Antibody variants against a Bacillaceae DUF5071 protein

The target is a DUF5071 domain-containing protein from Bacillaceae, possibly a single domain of it: MAQNKHDFGSIYKLKELDRTELLPLLPSLMKWIQDMNWPIAEEVAELLLEFPNEIVPYIEKVLETDDNVWKYWCLEILVKRLPEESRKVFETDLIRLVERPTAEEKLEELDETAMFILQTIK

The starting antibody Fv, numbered sequentially along each chain, is: VH: QVQLVQSGSELKKPGASVKVSCKASEYTYTNFLINWVKQAPGQGFEWMGWISSNPPGTTYAQGFTGRFVFSLDTSVSTAYLQISSLKAEDTATYYCANEHKMILDYWGQGTTVTVSS VL: DVVMTQTPPSLPVNPGEPASISCRSSQSVSESNPFNYFHWYLQKPGQSPQLLIYKISKRFSGVPDRFSGSGSGTDFTLKISWVEAEDVGVYFCSQLPGSLVTFGGGTKLEIK

Predicted starting complex, target first:
């Protein structure tokens, strides 16, 4: 697993694993997207998106936290890029963010991001 | 809102060192992430790199990998830029800028370093 | 290597008239791609830079609605629907490809 923002070697090793080996690592990979300003961030996001159904429960757990930047990145880089059927799972959470955001959630534009995603759901 | 206050301007001789400070106020994020930017007189901007507290890390742009050192003191919400072996070409205004969600949203007032004999 | 080319380098404008500033990137930028954000800044005379427009088209807090940003792919535009004296300064575009930061060369807006 990567230990800091410069650990490219860990990402290449992760890309060599098959799906059954990657599946138990998903919770750890989710923590890496708390901040997206590091060189391996895109590769981590692409790995997570290979498991669109399996990451749904982990995203739901993030949405229950007070880490509004982590919520922002989960919505911005994962939920926006999920298949429609997976995006629909978040409909209630997205409606809440649009209609009843906390001040801190609004500061991080979670209401705007949620509105955009809702408009893609049929 | 983040405010960044930089240390005062400095006049230096070639070969000396300088350490510019950048203190953040009202910083509430878990990651203290500061970018440094050089603006030579009458010129545009050169990005020098960034320093991050969580996870710890630095990146230096090409051309800034030698005499330039970034550091943080998170206990006082302060970032530092140290330039050693100053050259005339280091004469510039140096800015710190806060990075939040990949946006340089707030900038310090700048510190002018003048290197002359 | 991302190169940002701004045009024009200097833009004299009469007060009350519109202004348009272009920025062309050597690397494609998309609002849906969180790894490469595109922004506009203003440096007024004697001041530090201030953020105007982030993520292509969003106005930062306190920025008047006469400023608007648009574009996609490699071509981006900052528009001022009517220029005021307080708008003078150097405008520059920026993007953050792969957590690196690149700036355009700048456009100096002047009152005629």
């Amino acid at each position: 697993m990567a230990q800091n923002k410069h650990d490219f070697g860990s990402i290449y090793k992760l890309k060599e694993l098959d799906r059954t080996e990657l599946l138990p690592l998903l919770p750890s990979l989710m923590k890496w997207i708390q901040d997206m300003n590091w060189p391996i961030a895109e590769e981590v996001a692409e790995l997570l998106l290979e498991f669109p159904n399996e990451i749904v429960p982990y995203i739901e757990k993030v949405l229950e936290t007070d880490d509004n930047v982590w919520k922002y990145w989960c919505l911005e880089i994962l939920v926006k890029r999920l298949p429609e059927e997976s995006r629909k799972v978040f409909e209630t959470d997205l409606i809440r963010l649009v209609e009843r955001p906390t001040a801190e959630e609004k500061l991080e534009e979670l209401d705007e991001t949620a509105m955009f995603i809702l408009q893609t759901i049929k | 809102q983040v405010q960044l206050v930089q240390s005062g301007s400095e006049l230096k001789k070639p070969g000396a060192s300088v350490k510019v400070s950048c203190k953040a106020s009202e910083y509430t994020y878990t990651n203290f992430l500061i970018n440094w930017v050089k603006q030579a007189p009458g010129q545009g901007f050169e990005w020098m790199g960034w320093i991050s507290s969580n996870p710890p890390g630095t990146t230096y742009a090409q051309g800034f990998t030698g005499r330039f050192v970034f550091s943080l003191d998170t206990s006082v919400s302060t970032a530092y830029l140290q330039i050693s072996s100053l050259k005339a070409e280091d004469t510039a205004t140096y800015y710190c800028a806060n990075e939040h969600k990949m946006i340089l949203d707030y900038w310090g007032q700048g510190t002018t370093v003048t290197v002359s004999s | 290597d991302v190169v940002m080319t701004q045009t024009p380098p200097s833009l004299p404008v009469n007060p009350g008239e519109p202004a348009s500033i272009s920025c062309r990137s050597s690397q494609s930028v998309s609002e849906s791609n969180p790894f490469n954000y595109f922004h506009w800044y203003l440096q007024k005379p004697g001041q530090s830079p201030q953020l105007l427009i982030y993520k292509i088209s969003k106005r930062f807090s306190g920025v008047p609605d006469r400023f608007s940003g648009s574009g996609s792919g490699t071509d981006f535009t900052l528009k001022i629907s009517w220029v005021e004296a307080e708008d003078v300064g150097v405008y520059f575009c920026s993007q953050l490809p792969g957590s690196l930061v690149t700036f355009g060369g700048g456009t100096k807006l002047e009152i005629k």

All structures and outcomes here are predictions from a structural model, and none has been verified by experiment.

Round 1 combines heavy-chain K101G with light-chain Y54F and is far inferior to the starting design by the score. In CDR-H3, Lys101 lies against the target's Tyr72 and Trp73 and binds Glu108 through a salt bridge and a hydrogen bond to its backbone. Framework Tyr54 rests on and hydrogen bonds to the target's Glu109. The mutations remove both polar groups, and the variant cannot be placed reliably. Either could be responsible.

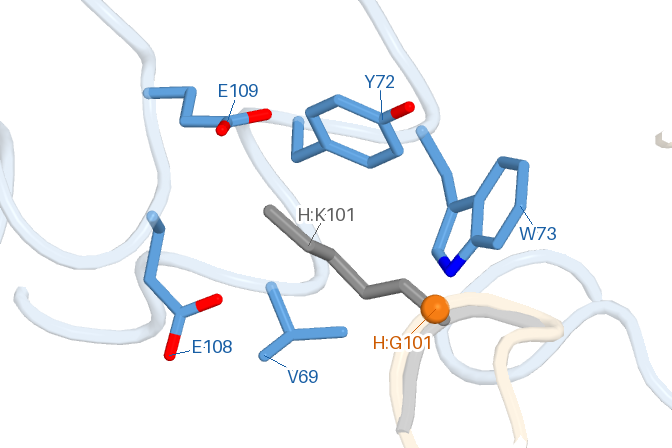
Heavy-chain K101G laid onto the earlier pose near target Tyr72, Trp73 and Glu108, with the old side chain gray, the new one orange and target residues blue. These views use one predicted model apiece and draw its polar contacts as dashes; the text follows the consensus of the predictions, so the two can differ.

Round 2, heavy-chain T58P in CDR-H2, scores about level with the start and is not kept. Proline gives up the backbone hydrogen bond from Thr58 to the target's His6, and heavy-chain Ser52 loses its bond to target Lys5. Both bonds appear dispensable.

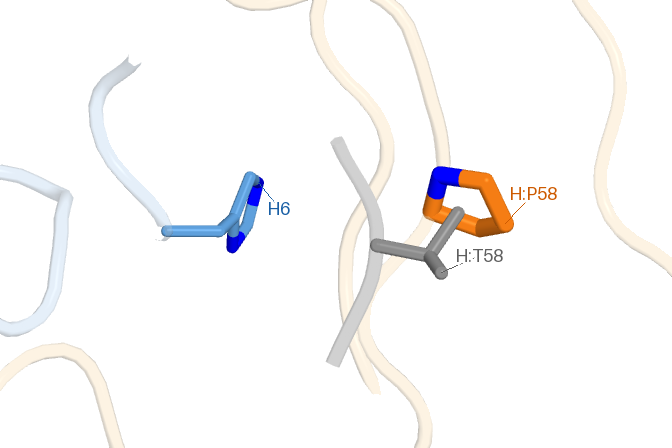
Heavy-chain T58P beside target His6.

In round 3, heavy-chain N54F and K101Y together prove far inferior. Asn54, in CDR-H2, only grazes the target's Asp35, while tyrosine at 101 cannot replace lysine's salt bridge to target Glu108. No dependable pose emerges. The lost charge is a plausible cause, but the two mutations are not separated.

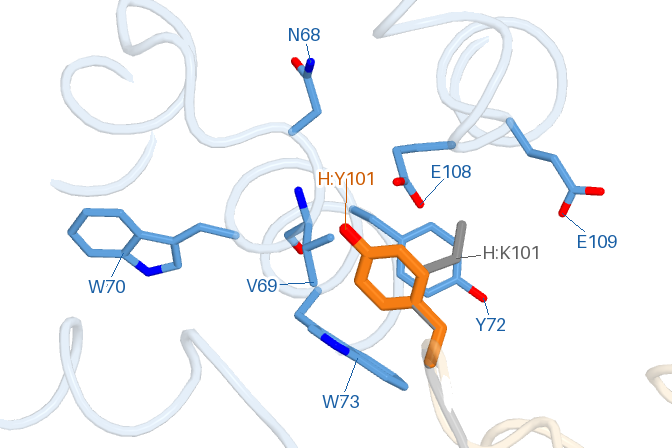
Heavy-chain K101Y laid onto the earlier pose near target Tyr72, Trp73 and Glu108.

Round 4 makes light-chain Y54M alone, and the score drops far below the start. Methionine has neither the ring that rests on the target's Glu109 nor the hydroxyl that bonds to it, and the complex becomes uncertain. This framework position evidently matters.

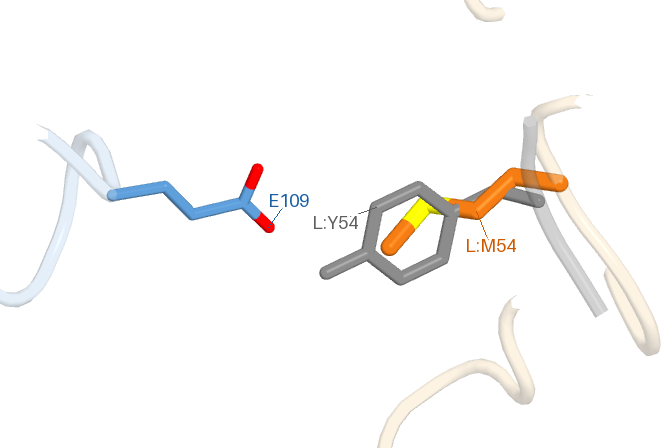
Light-chain Y54M beside target Glu109.

Light-chain S99L, in round 5, is inferior by the score. Leucine at this CDR-L3 position touches the target's Asn37 and Trp38 just as serine does, but heavy-chain Met102 loses contact with target Met36. The added bulk may disturb neighboring packing without reaching anything new.

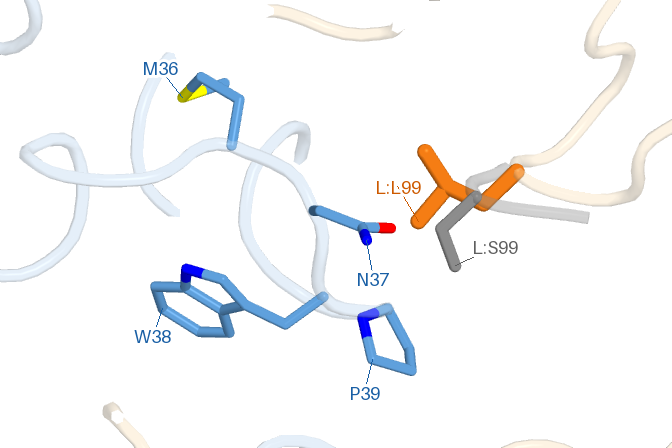
Light-chain S99L by target Met36, Asn37, Trp38 and Pro39.

Round 6 tries heavy-chain H100R, with a far inferior result. His100 in CDR-H3 hydrogen bonds to the target's Glu108, and with arginine the model finds no convincing arrangement. A positive charge should suit glutamate, so the longer side chain probably fits poorly.

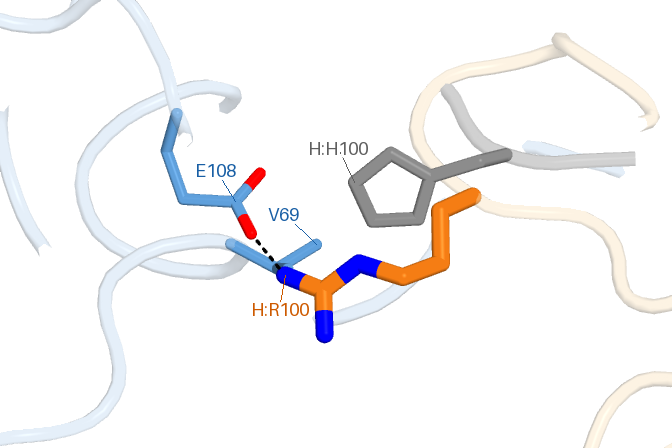
Heavy-chain H100R near target Val69 and Glu108.

Round 7 takes light-chain Y54F by itself and is also far inferior. The ring remains and only the hydroxyl goes, yet the pose is no longer reliable. This points to the hydrogen bond with target Glu109 as the important feature. It also means round 1 says little about heavy-chain Lys101, since Y54F suffices for such a drop.

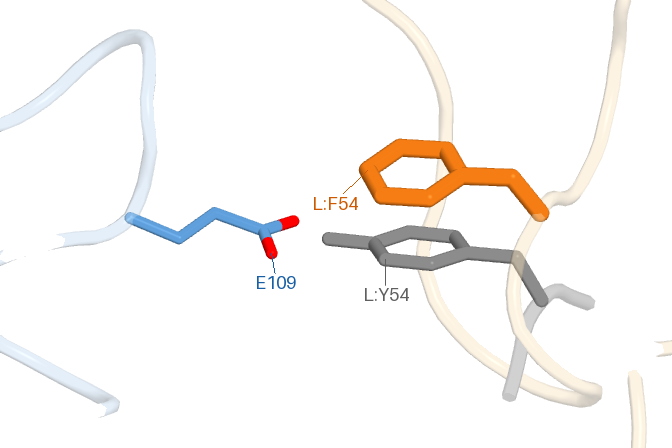
Light-chain Y54F beside target Glu109.

Heavy-chain P56G and K101A, paired in round 8, score far below the start. Pro56 in CDR-H2 only brushes the target's Asn4, though glycine may loosen the loop. Alanine at 101 can neither span the target's Tyr72 and Trp73 nor pair with Glu108. The binder's placement is unresolved, and the blame cannot be divided.

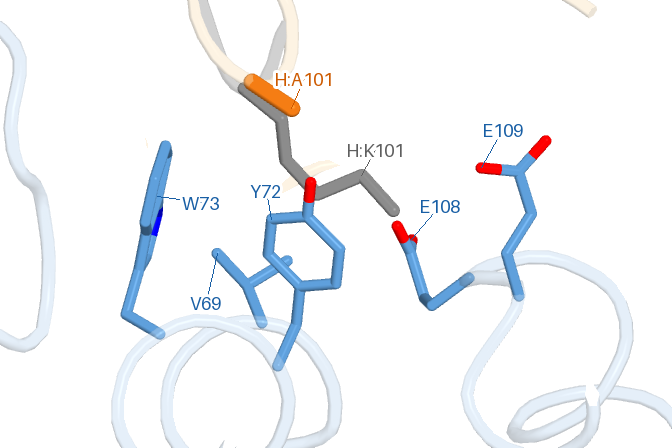
Heavy-chain K101A laid onto the earlier pose near target Tyr72, Trp73 and Glu108.

Round 9 joins heavy-chain N31V to light-chain K55E, and the variant is far inferior. Asn31 in CDR-H1 hydrogen bonds to the target's Asp35, and Lys55 in CDR-L2 to its Tyr72. Valine cannot make the first bond, and glutamate brings negative charge toward an already acidic surface. Either could explain why no trustworthy complex results.

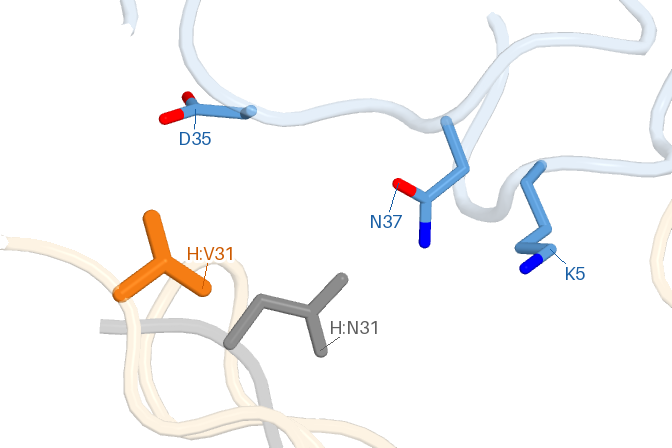
Heavy-chain N31V near target Lys5, Asp35 and Asn37.

Round 10, heavy-chain L33N with S52L, is superior by the score and becomes the best design so far. In CDR-H1, position 33 goes from packing against the target's Asn37 to scarcely reaching it. In CDR-H2, position 52 trades a hydrogen bond to target Lys5 for packing against Asn37 and Trp38, and heavy-chain Trp50 also switches from Lys5 to Trp38. Nonpolar cover for that tryptophan may be the benefit, although neither mutation is tested alone.

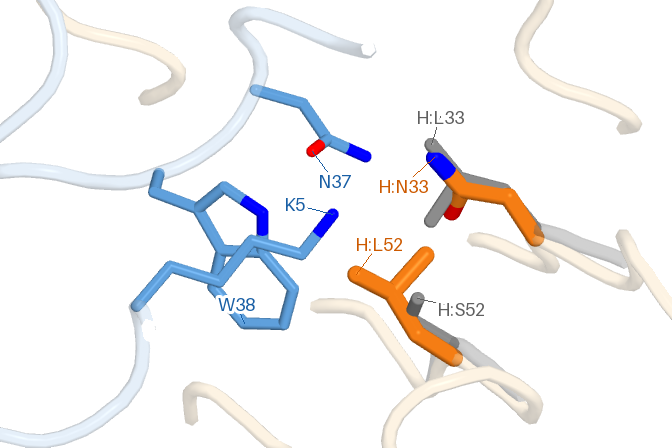
Heavy-chain S52L and L33N with target Lys5, Asn37 and Trp38.

Round 11 adds heavy-chain M102R in CDR-H3, which is superior again and is carried forward. Arginine keeps methionine's contacts with the target's Met36 and Trp73 and also reaches Asn37. Light-chain Ser99 gains contact with target Pro39, while heavy-chain Glu99 loses a hydrogen bond to Asn37. A long side chain with a polar tip seems to suit this mix of nonpolar and amide groups.

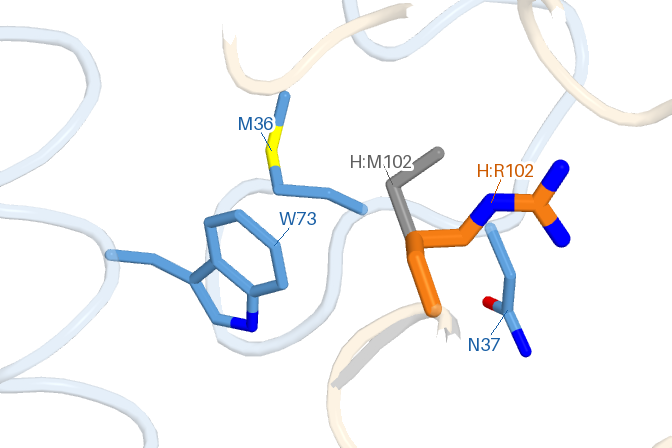
Heavy-chain M102R among target Met36, Asn37 and Trp73.

With light-chain F35V in round 12, the score is superior once more, giving a new best design so far. Valine in CDR-L1 still meets the target's Met36 and Glu42 but touches Trp73 instead of Ile77. Heavy-chain Asn33 gains a hydrogen bond to target Asp35, and heavy-chain Glu99 regains its bond to Asn37, though it now sits near the like-charged Asp35. A few packing contacts go, including that of heavy-chain Arg102 with Met36. The smaller side chain may let the heavy chain settle better against this target loop.

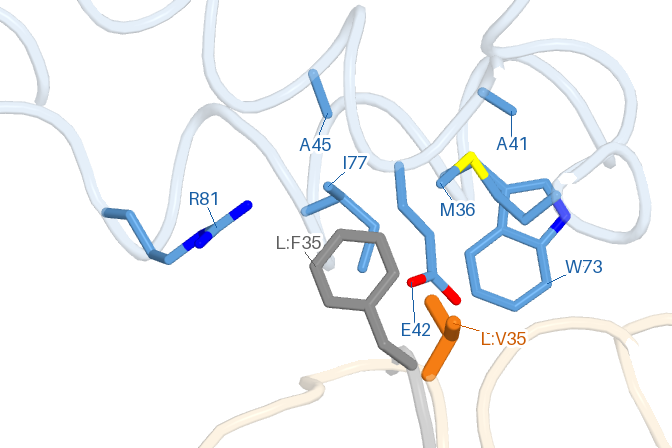
Light-chain F35V near target Met36, Glu42, Trp73 and Ile77.

Round 13, heavy-chain R102S, is far inferior to the best design so far. Arg102 by now hydrogen bonds to the target's Asn37 and lies against both it and Trp73. Serine retains only Trp73, and light-chain Ser99 loses target Pro39. With methionine also scoring below arginine earlier, this position seems to reward length and polarity together.

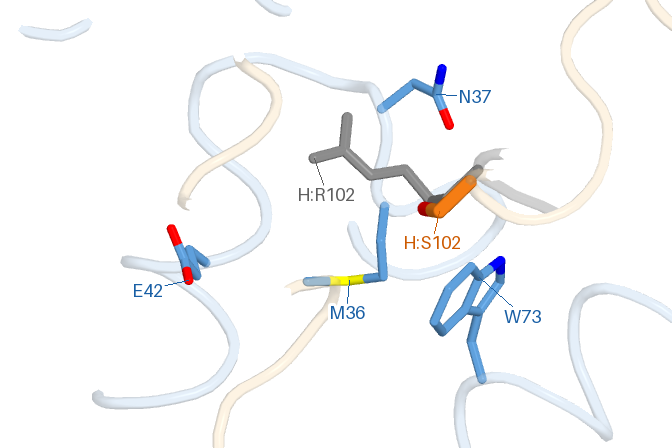
Heavy-chain R102S near target Met36, Asn37 and Trp73.

Light-chain Y37T in round 14 leaves the score essentially unchanged and is not adopted. Tyr37 in CDR-L1 hydrogen bonds to the target's Tyr72 and Glu76 and rests on Trp73, whereas threonine makes no consistent contact. Light-chain Pro34 picks up Trp73 and Glu76, which may compensate. A well-connected residue can still be replaceable.

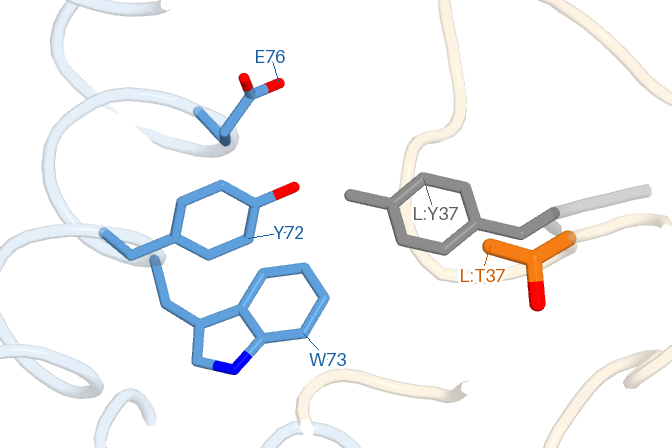
Light-chain Y37T facing target Tyr72, Trp73 and Glu76.

Round 15 combines heavy-chain K101R with light-chain Y54H and comes out inferior. Arginine reaches more of the target, forming salt bridges to both Glu108 and Glu109, but lacks lysine's hydrogen bond to the Glu108 backbone. Histidine is left just brushing Glu109, and light-chain Tyr37 loses its bond to target Glu76. The lost hydrogen bonds may outweigh the extra salt bridge, but arginine's own effect is unknown.

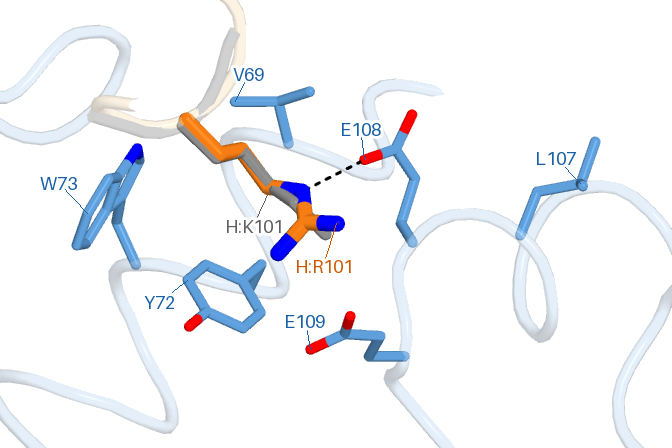
Heavy-chain K101R near target Val69, Tyr72, Trp73, Glu108 and Glu109.

In round 16, light-chain Y54L and K58A give a far inferior score. The hydrogen bond from Tyr54 to the target's Glu109 disappears, along with the salt bridges from Lys58, in CDR-L2, to Glu109 and Glu112. Neither replacement holds a contact, and the target's Asp35 and Glu76 each lose a hydrogen bond too. Light-chain Lys55 pairs with Glu109, apparently without making up the loss. The result fits the other mutations at 54, so the share due to K58A is unclear.

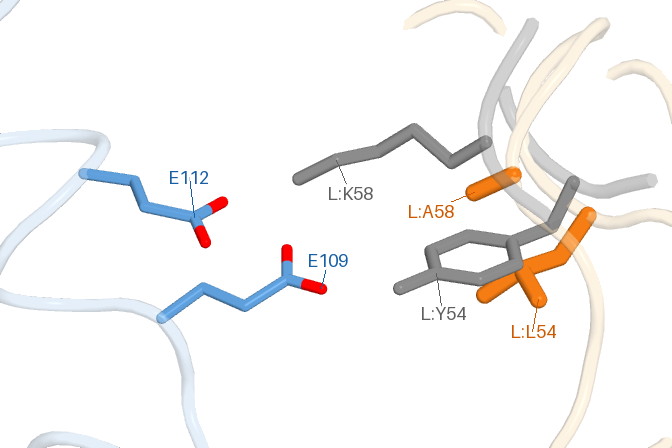
Light-chain K58A and Y54L facing target Glu109 and Glu112.

Round 17 makes heavy-chain G57L in CDR-H2, which is inferior by the score. Glycine hardly touches the target's Trp38, and leucine reaches Pro39. However, heavy-chain Trp50 and Leu52 both lose contact with Trp38, even as light-chain Lys55 gains a salt bridge to target Glu76. The new bulk probably displaces more useful packing than it adds.

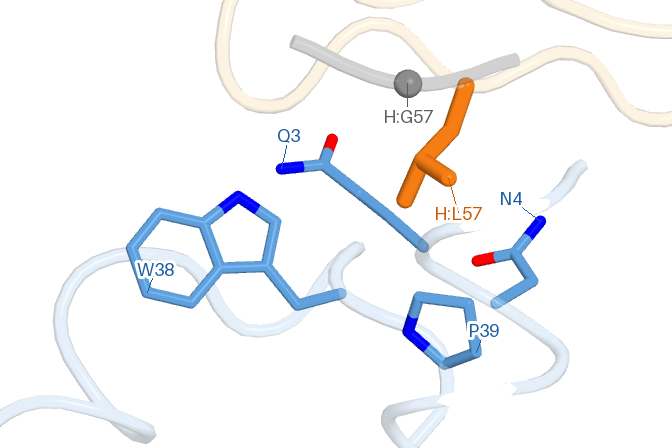
Heavy-chain G57L near target Trp38 and Pro39.

The best design overall comes from round 12 and carries heavy-chain L33N, S52L and M102R with light-chain F35V. It is far superior to the start by the score, and its interface is predicted with confidence: VH: QVQLVQSGSELKKPGASVKVSCKASEYTYTNFNINWVKQAPGQGFEWMGWILSNPPGTTYAQGFTGRFVFSLDTSVSTAYLQISSLKAEDTATYYCANEHKRILDYWGQGTTVTVSS VL: DVVMTQTPPSLPVNPGEPASISCRSSQSVSESNPVNYFHWYLQKPGQSPQLLIYKISKRFSGVPDRFSGSGSGTDFTLKISWVEAEDVGVYFCSQLPGSLVTFGGGTKLEIK

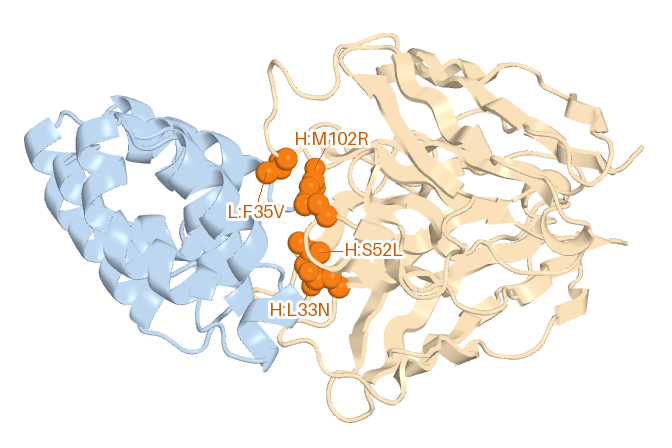
The final complex, with the target pale blue, the binder pale orange and the side chains that differ from the start as orange spheres.

The predictions favor a binder that meets the target's acidic Glu108, Glu109 and Glu112 with well-placed hydrogen-bond donors and positive charges. The clearest preferences are tyrosine at light-chain 54 and histidine at heavy-chain 100. Lysines at heavy-chain 101 and light-chain 58 also look worth keeping, though neither is mutated alone.

Along the target loop from Asp35 to Trp38, the predictions favor arginine at heavy-chain 102, bridging to target Trp73, and the pairing of heavy-chain Asn33 with Leu52, which joins heavy-chain Trp50 against Trp38. A compact nonpolar residue such as valine suits light-chain 35. The bonds from light-chain Tyr37 and heavy-chain Thr58 appear optional. The changes to avoid are removing the hydroxyl at light-chain 54, putting arginine at heavy-chain 100, shortening heavy-chain 102, and adding bulk at light-chain 99 or heavy-chain 57.